# Substitutions in a nanobody against a Vibrio barstar family protein

The target is a barstar family protein from Vibrio: MRIDLIMIENENQLHELMANCFGFPDFYGKNWDAFWDCLCDPGLRNSDLPQVIEFVGSSHLKSTLPESFESLKGCFDGLSREFPNIGTRVDWN

The starting nanobody, numbered sequentially along its chain: QLQLVESGGGLVQAGGSMRLSCAASRNIRKYTMGWHRQAPGKQRELVANILFGYTFYADSVKGRFTISRDNTKNTVYLQMNSLKVEDTAVYYCAAHRTLRGEEYWGQGTQVTVSS

Predicted starting complex, target first:
């Protein structure tokens, strides 16, 4: 799965992009606690996690929304650390 | 503050089974709950984690140990089967919430496996 971040200008747009890419429910709360819940609970997603997630435009997001970038990256880093067996690789390009 | 209290440890013969319990003082639904162990002279190691539908097991216990949780009782279990002398350790319950940097530990329960 390739996710382009270059057009993201605010955190609301970032959450909308995540909900669309990962199939989050319509009631998605658009915050990082909600993101973590949806990422980790397969019952809340309409799709399985892909084996590879490539974020493109990461330096743009890091520059524009540094706290949002750290939160987004922290979620995937935490998933990999706590559940290495899931096998999802995340590339930040 | 989240308080964690382990129970169910003790002495067991090799090849036997034992079930550990960890009672939490409040709701644990959003926490990664886990079991860690520390054998004498060794570093504490992760044994198993559970969060929603995800589970993880260390290679040394995979197929022998099962982590589970009962959210209605705020309790996490570790079912340990086919126990080996090498499983002898103090077992700690842990609760972790990555985004908030929250980490809580129980005081531990001794598991001793005799040959």
């Amino acid at each position: 799965m390739r996710i382009d971040l270059i057009m993201i200008e605010n955190e609301n747009q970032l959450h909308e992009l995540m909900a669309n890419c990962f199939g989050f429910p319509d009631f998605y709360g658009k915050n990082w606690d909600a993101f973590w819940d949806c990422l980790c609970d397969p019952g809340l997603r309409n799709s399985d996690l892909p084996q590879v997630i490539e974020f493109v435009g990461s330096s743009h997001l890091k520059s524009t929304l540094p706290e949002s970038f750290e939160s987004l990256k922290g979620c995937f880093d935490g998933l990999s650390r706590e559940f290495p067996n899931i096998g999802t690789r995340v590339d930040w390009n | 503050q989240l308080q964690l209290v382990e129970s169910g440890g003790g002495l067991v013969q090799a090849g036997g089974s034992m079930r550990l319990s960890c009672a939490a003082s409040r709701n644990i639904r959003k926490y990664t709950m886990g079991w860690h162990r520390q054998a004498p002279g060794k570093q504490r190691e992760l044994v198993a984690n559970i969060l929603f539908g995800y589970t993880f097991y260390a290679d040394s216990v995979k197929g022998r140990f099962t982590i589970s949780r009962d959210n209605t009782k705020n309790t996490v279990y570790l079912q340990m089967n086919s126990l080996k002398v090498e499983d002898t350790a103090v077992y700690y319950c842990a609760a972790h919430r990555t985004l908030r940097g929250e980490e809580y530990w129980g005081q531990g329960t001794q598991v001793t496996v005799s040959s």

All structures and effects described here are computed predictions, and none has been confirmed by experiment.

## T98V

In the binder's CDR3, T98 forms a hydrogen bond with target E82. What happens when valine puts a methyl group in place of its hydroxyl?

Result: The substitution is predicted to improve binding, and this mutant becomes the incumbent, the design to beat. V98 gives up the hydrogen bond and rests against target W36, G78 and E82. This helical surface probably rewards nonpolar contact more than a polar link.

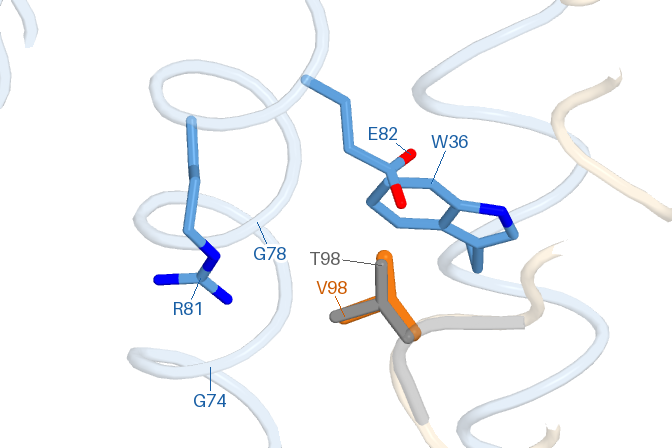
T98V near target W36, G78 and E82, with the old side chain gray, the new one orange and target residues blue. Only one of the repeated predictions is pictured each time, with dashes for its possible hydrogen bonds; the discussion ignores those that don't recur across predictions.

## F52H

Binder F52, in CDR2, lies against target C40 and D41. How does the smaller, polar ring of histidine compare?

Result: Predicted binding is stronger, and F52H is kept. H52 forms a hydrogen bond with target D37, suggesting that a polar ring suits this acidic patch. Other contacts shift too, so the cause is uncertain. For example, binder K30 loses its salt bridge to target D37, and binder Y54 switches its hydrogen bond from target R45 to N85.

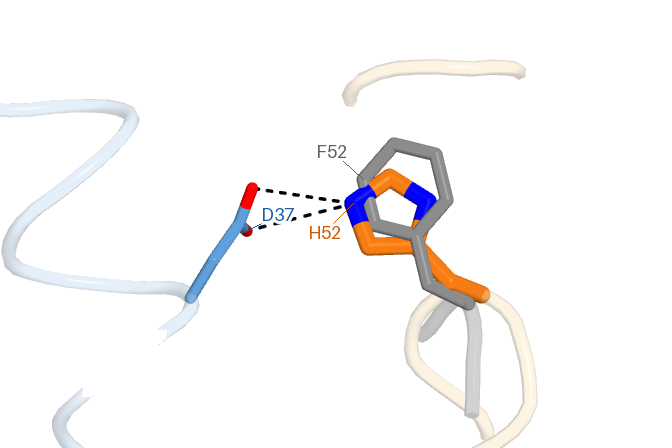
F52H beside target D37, with the old binder superimposed on the new pose.

## R97N

R97 in the binder's CDR3 makes a salt bridge with target D33. What follows from a change to neutral asparagine?

Result: Computed binding goes up, and R97N joins the incumbent. N97 has no persistent contact with the target, so the contacts do not explain the gain. Perhaps confining and desolvating arginine costs more than its salt bridge returns.

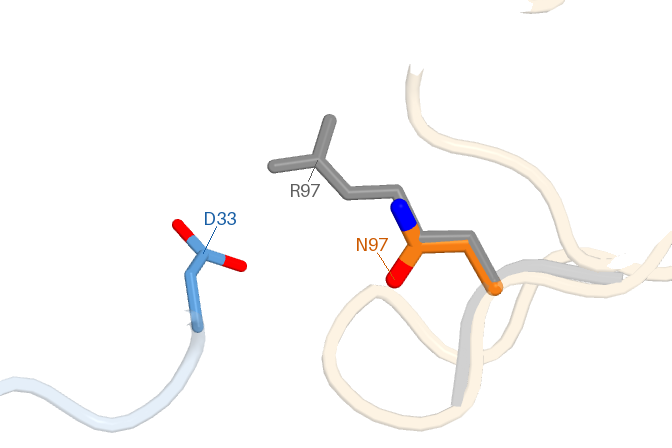
R97N beside target D33.

## Y54K

Binder Y54, in CDR2, touches target C40, D41, P42 and F83 and hydrogen-bonds to N85. How does lysine fare here?

Result: Predicted binding is much weaker, so the incumbent stands. K54 meets target F83 and I86 but leaves the C40 to P42 stretch and loses the bond to N85. A charge is probably costly among these largely nonpolar neighbors.

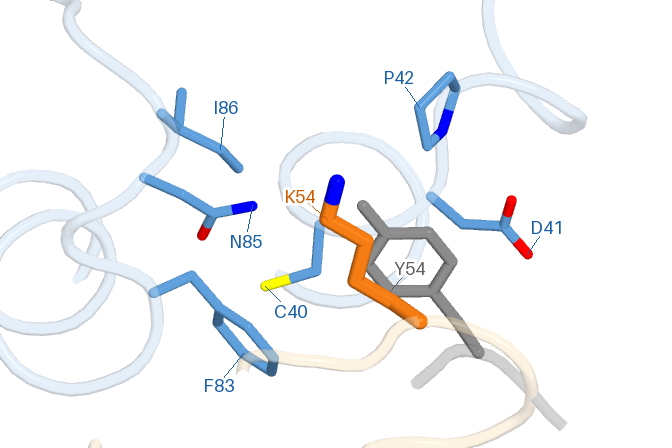
Y54K among target C40, D41, P42, F83, N85 and I86.

## V98T

In the incumbent's CDR3, V98 sits against target W36, G74 and G78. What does returning to threonine do in this background?

Result: Computed binding goes down sharply, and valine stays. T98 touches target W36 and regains the hydrogen bond to E82, but loses the glycine contacts. Glycines leave a helix surface exposed, and a methyl group likely covers it better than a hydroxyl does.

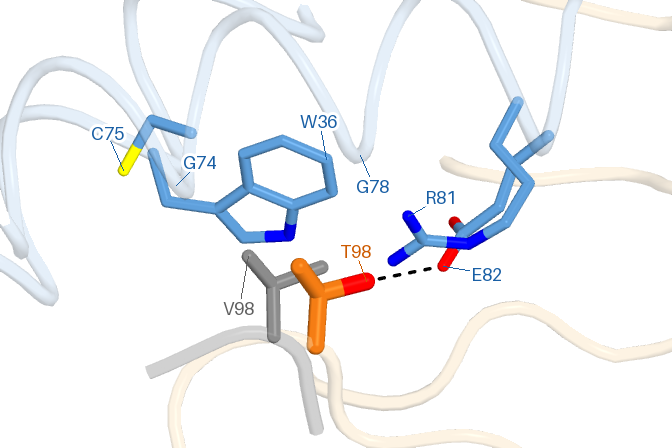
V98T near target W36, G74, G78 and E82.

## N49H

Binder N49, in CDR2, hydrogen-bonds to the backbone of target E82 and touches F83. What is the effect of histidine?

Result: The substitution is predicted to impair binding and is dropped. H49 keeps those contacts and also presses against target E82, while binder T32 in CDR1 loses its hold on target E82 and F83. The larger ring may displace this neighbor.

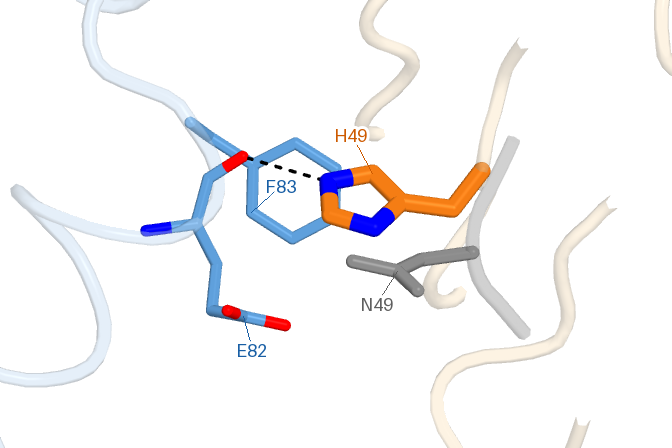
N49H beside target E82 and F83.

## N49W

Binder N49 still bonds to the target's E82 backbone and leans on F83. How does tryptophan perform at this CDR2 position?

Result: It is computed to be highly unfavorable, and N49 remains. No reliable arrangement of the complex emerges, so new contacts cannot be assigned. The indole ring may be too large for the space.

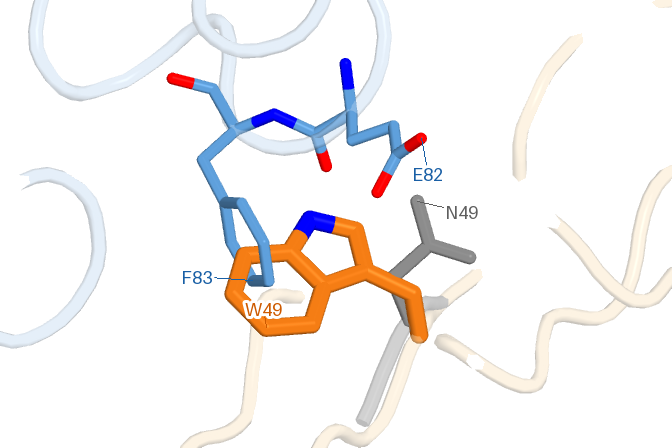
N49W near target E82 and F83, with the mutant overlaid on the earlier design's pose.

## Y54L

Y54 in the binder's CDR2 spans target C40, D41, P42 and F83, with a hydrogen bond to N85. What happens with leucine?

Result: Predicted binding is stronger, making this mutant the incumbent. L54 nestles among target C40, P42, F83 and I86, a nonpolar patch that plausibly suits a compact hydrocarbon. Its neighbors may contribute as well: binder H52 now reaches target C40 and D41, and binder T55 gains a backbone hydrogen bond to target N85.

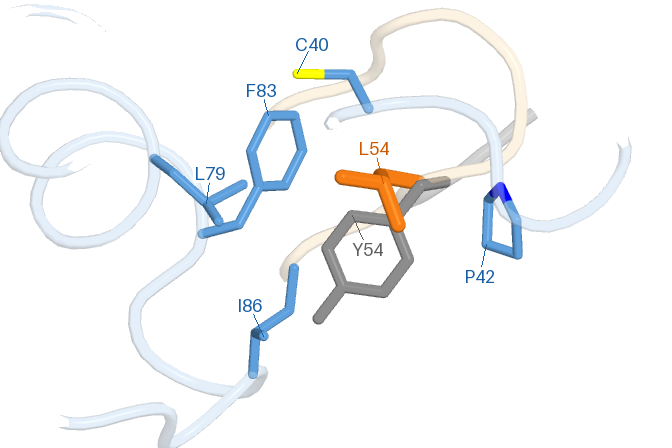
Y54L among target C40, P42, L79, F83 and I86, with the old binder superimposed on the new pose.

## H52V

Binder H52, in CDR2, now hydrogen-bonds to target D37 and contacts C40 and D41. How does valine compare?

Result: Valine is predicted to impair binding greatly, and histidine is retained. V52 touches only target D41. It cannot supply the side-chain hydrogen bond to D37 and seems too short to cover C40.

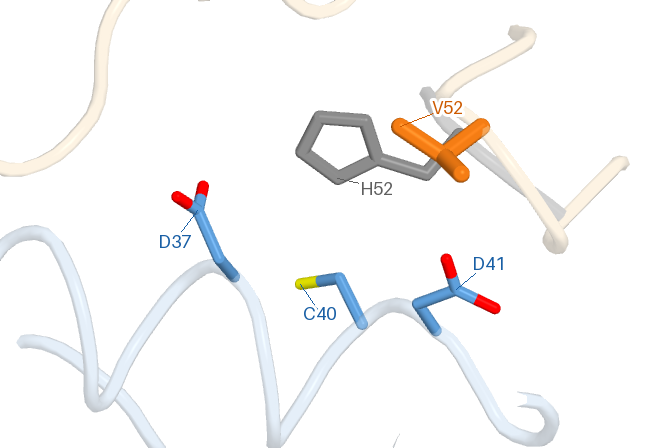
H52V beside target D37, C40 and D41.

## L99I

L99 in the binder's CDR3 lies against target W32, D33, W36 and C75. What comes of swapping it for its isomer, isoleucine?

Result: Computed binding is essentially unchanged, and the incumbent keeps leucine. I99 still meets target W32, D33 and W36, though not C75. Similar size and hydrophobicity appear to be enough.

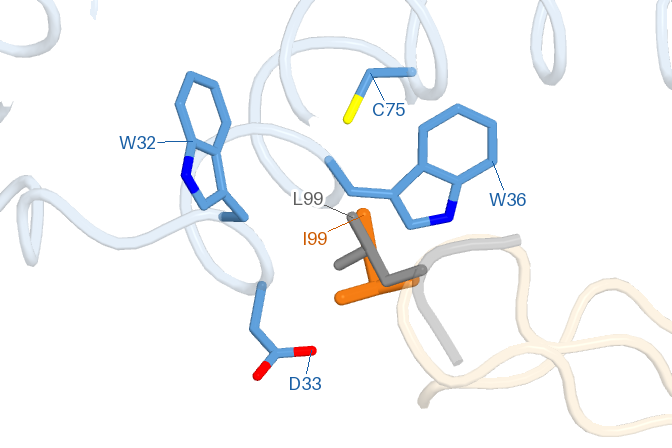
L99I among target W32, D33, W36 and C75.

## T55Q

Binder T55, in CDR2, uses its backbone to hydrogen-bond with target N85. What does glutamine do here?

Result: Predicted binding stays about level, so the substitution is not adopted. Q55 makes the same backbone bond, which probably explains why the change of side chain matters little.

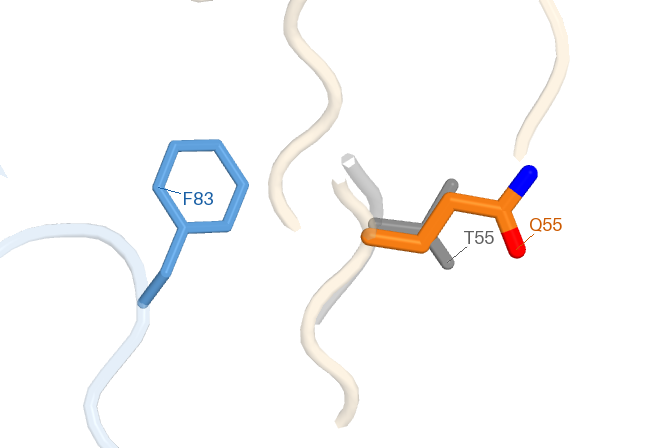
T55Q near target F83.

## F56N

F56 in the binder's CDR2 rests on target F83, P84 and N85. How does a mutant with asparagine fare?

Result: Computed binding goes down, and F56 stays. N56 reaches the same target residues, but a small polar amide likely covers the phenylalanine and proline rings less effectively.

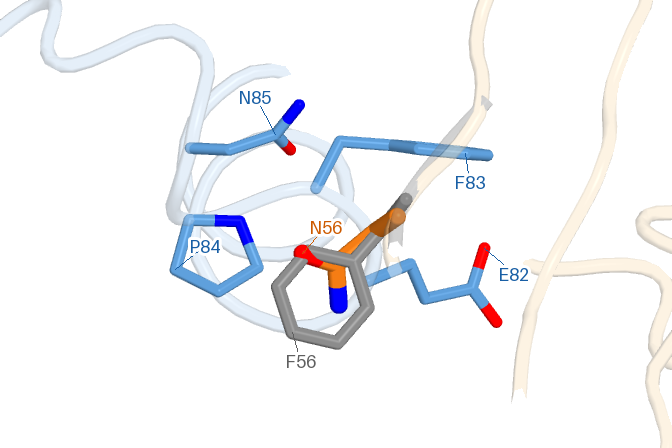
F56N beside target E82, F83, P84 and N85.

## N49M

Binder N49, in CDR2, contacts target F83 and bonds to the E82 backbone. What happens when flexible, nonpolar methionine takes its place?

Result: Predicted binding is far weaker, and the mutant is set aside. Its placement on the target is too uncertain to describe. Methionine is longer and cannot donate the hydrogen bond, and either difference could be responsible.

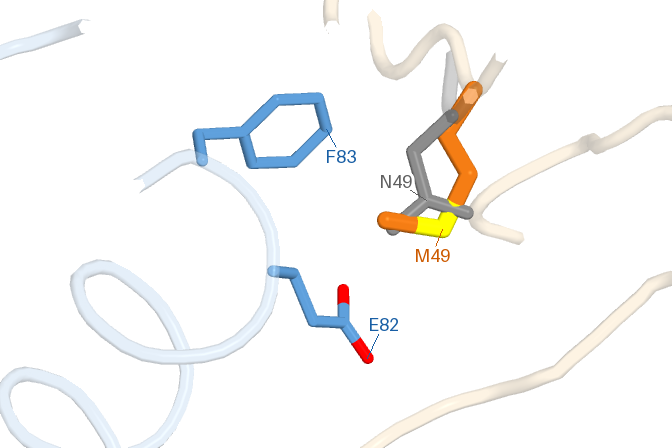
N49M near target E82 and F83.

## L99F

Binder L99, in CDR3, touches target W32, D33, W36 and C75. What is the effect of placing phenylalanine beside these tryptophans?

Result: The substitution is computed to be strongly unfavorable, leaving the incumbent in place. F99 holds on to target W32 alone. The rigid ring probably cannot enter a space that accepts leucine or isoleucine.

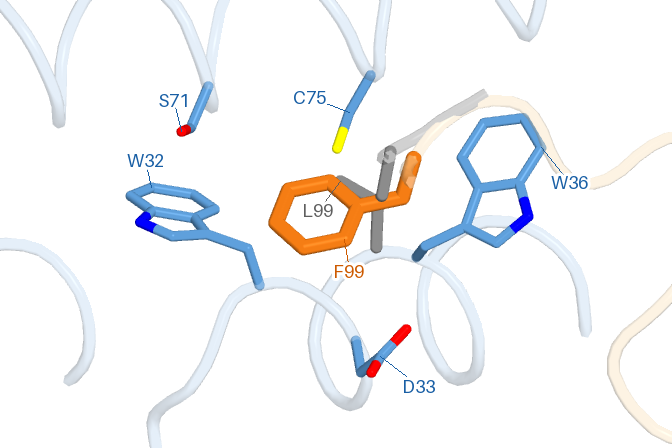
L99F among target W32, D33, W36, S71 and C75.

## N97Y

N97 in the binder's CDR3 makes no lasting contact with the target. How does tyrosine compare?

Result: Tyrosine is predicted to improve binding and is carried forward. Y97 hydrogen-bonds to target D33 and lies against target W36, which binder L99 no longer touches. The gain likely comes from offering both a neutral hydroxyl to the acid and a ring to the tryptophan.

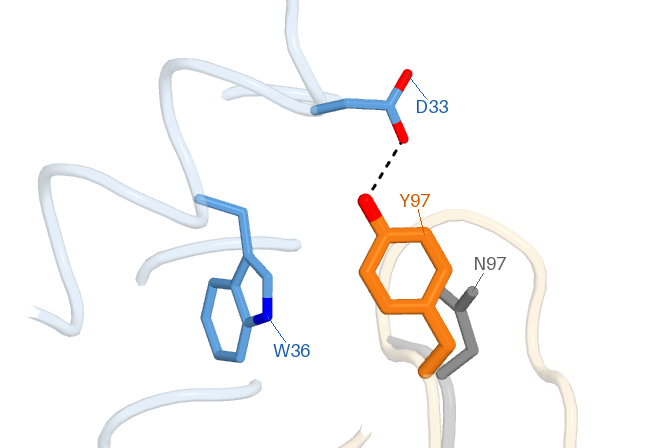
N97Y beside target D33 and W36.

## F56I

Binder F56, in CDR2, covers target F83, P84 and N85. What follows if it becomes isoleucine?

Result: Predicted binding is weaker, so phenylalanine remains. I56 keeps the same partners, while binder V98 gains contact with target E82 and binder L99 with target W36. These contacts do not account for the decline, but a broad, flat ring may fit this surface better than a branched chain.

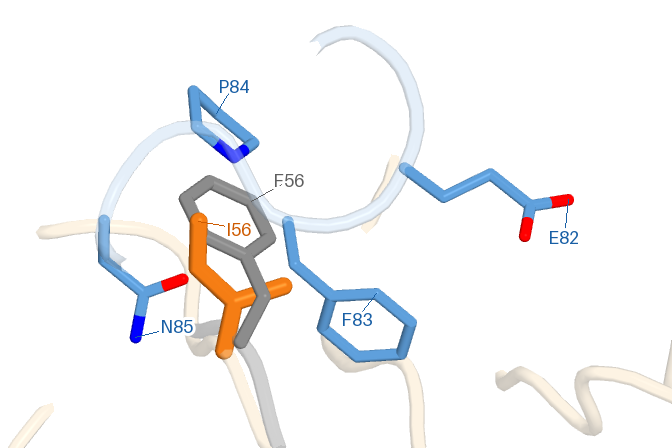
F56I beside target E82, F83, P84 and N85.

## Y97S

Y97 in the binder's CDR3 bonds to target D33 and leans on W36. What happens with serine, which also carries a hydroxyl?

Result: Serine is computed to be unfavorable, and the incumbent holds. S97 has no consistent target contact, although binder L99 regains target W36. Serine is presumably too short to do the work of tyrosine.

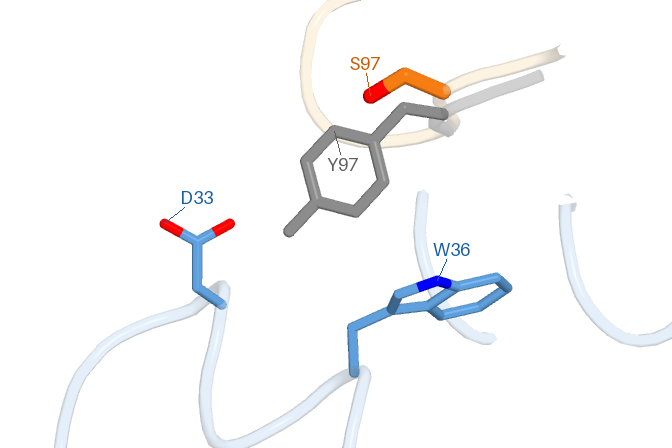
Y97S near target D33 and W36.

## Y97R

Binder Y97, in CDR3, still engages target D33 and W36. How does the original arginine compare now?

Result: Computed binding goes down steeply, and tyrosine is kept. R97 restores the salt bridge to target D33 but misses W36, and binder L99 loses contact with target D33. Since arginine also trails asparagine, its long, charged side chain probably carries a cost beyond the loss of the ring.

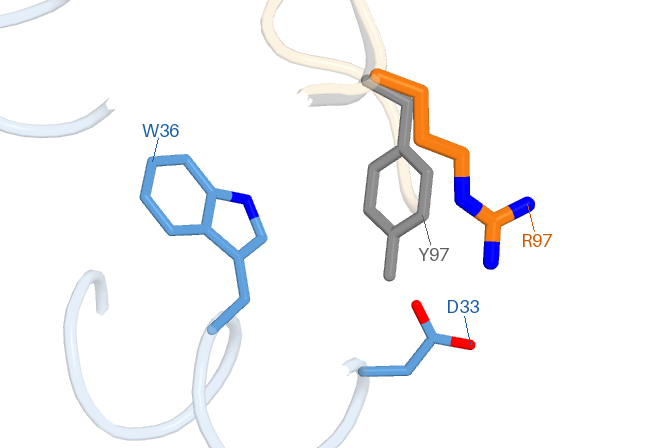
Y97R near target D33 and W36.

## F52H, Y54L, R97Y and T98V together

The best design of the series is the incumbent established by N97Y. It differs from the start by F52H, Y54L, R97Y and T98V, and its predicted binding is far stronger, with a confidently modelled interface.

Its sequence: QLQLVESGGGLVQAGGSMRLSCAASRNIRKYTMGWHRQAPGKQRELVANILHGLTFYADSVKGRFTISRDNTKNTVYLQMNSLKVEDTAVYYCAAHYVLRGEEYWGQGTQVTVSS

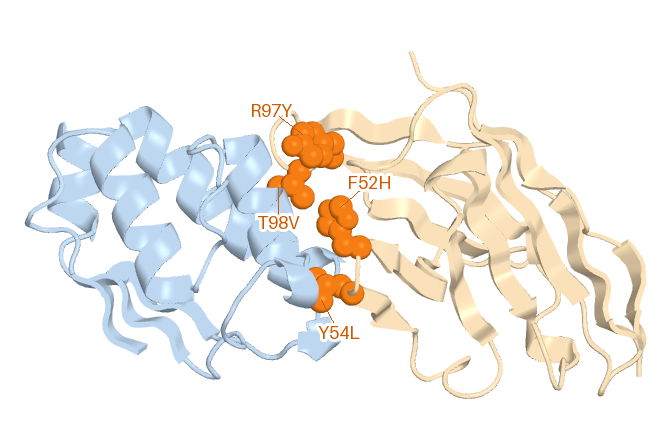
The whole final complex, with the target pale blue, the binder pale orange and side chains that differ from the start as orange spheres.

## What this target wants from a binder

In CDR3, the predictions favor close, uncharged contact with the target's helices at positions 97 to 99. Binder position 97 does best with tyrosine, which engages target D33 and W36. Position 98 prefers valine against target W36 and G78, and position 99 takes leucine or isoleucine beside target W32.

In CDR2, they favor a small amide at binder position 49 for the backbone of target E82, and histidine at 52 for target D37. Leucine at 54 suits the target patch of C40, P42, F83 and I86, while phenylalanine at 56 covers target F83 to N85. Position 55 works through its backbone and accepts threonine or glutamine.

Binder T32, L51 and R100 also belong to the modelled interface, though no mutant tests them. T32 meets target E82 and F83, L51 lies against target W36, C40 and F83, and R100 forms a salt bridge with target D33.

The predictions argue against larger residues at binder position 49, valine at 52, lysine at 54, loss of the ring at 56, arginine or serine at 97, threonine at 98 and phenylalanine at 99. Although the site is rich in acidic residues, a salt bridge or hydrogen bond to them does not by itself ensure stronger computed binding, and fit against the neighboring nonpolar surface appears to matter at least as much.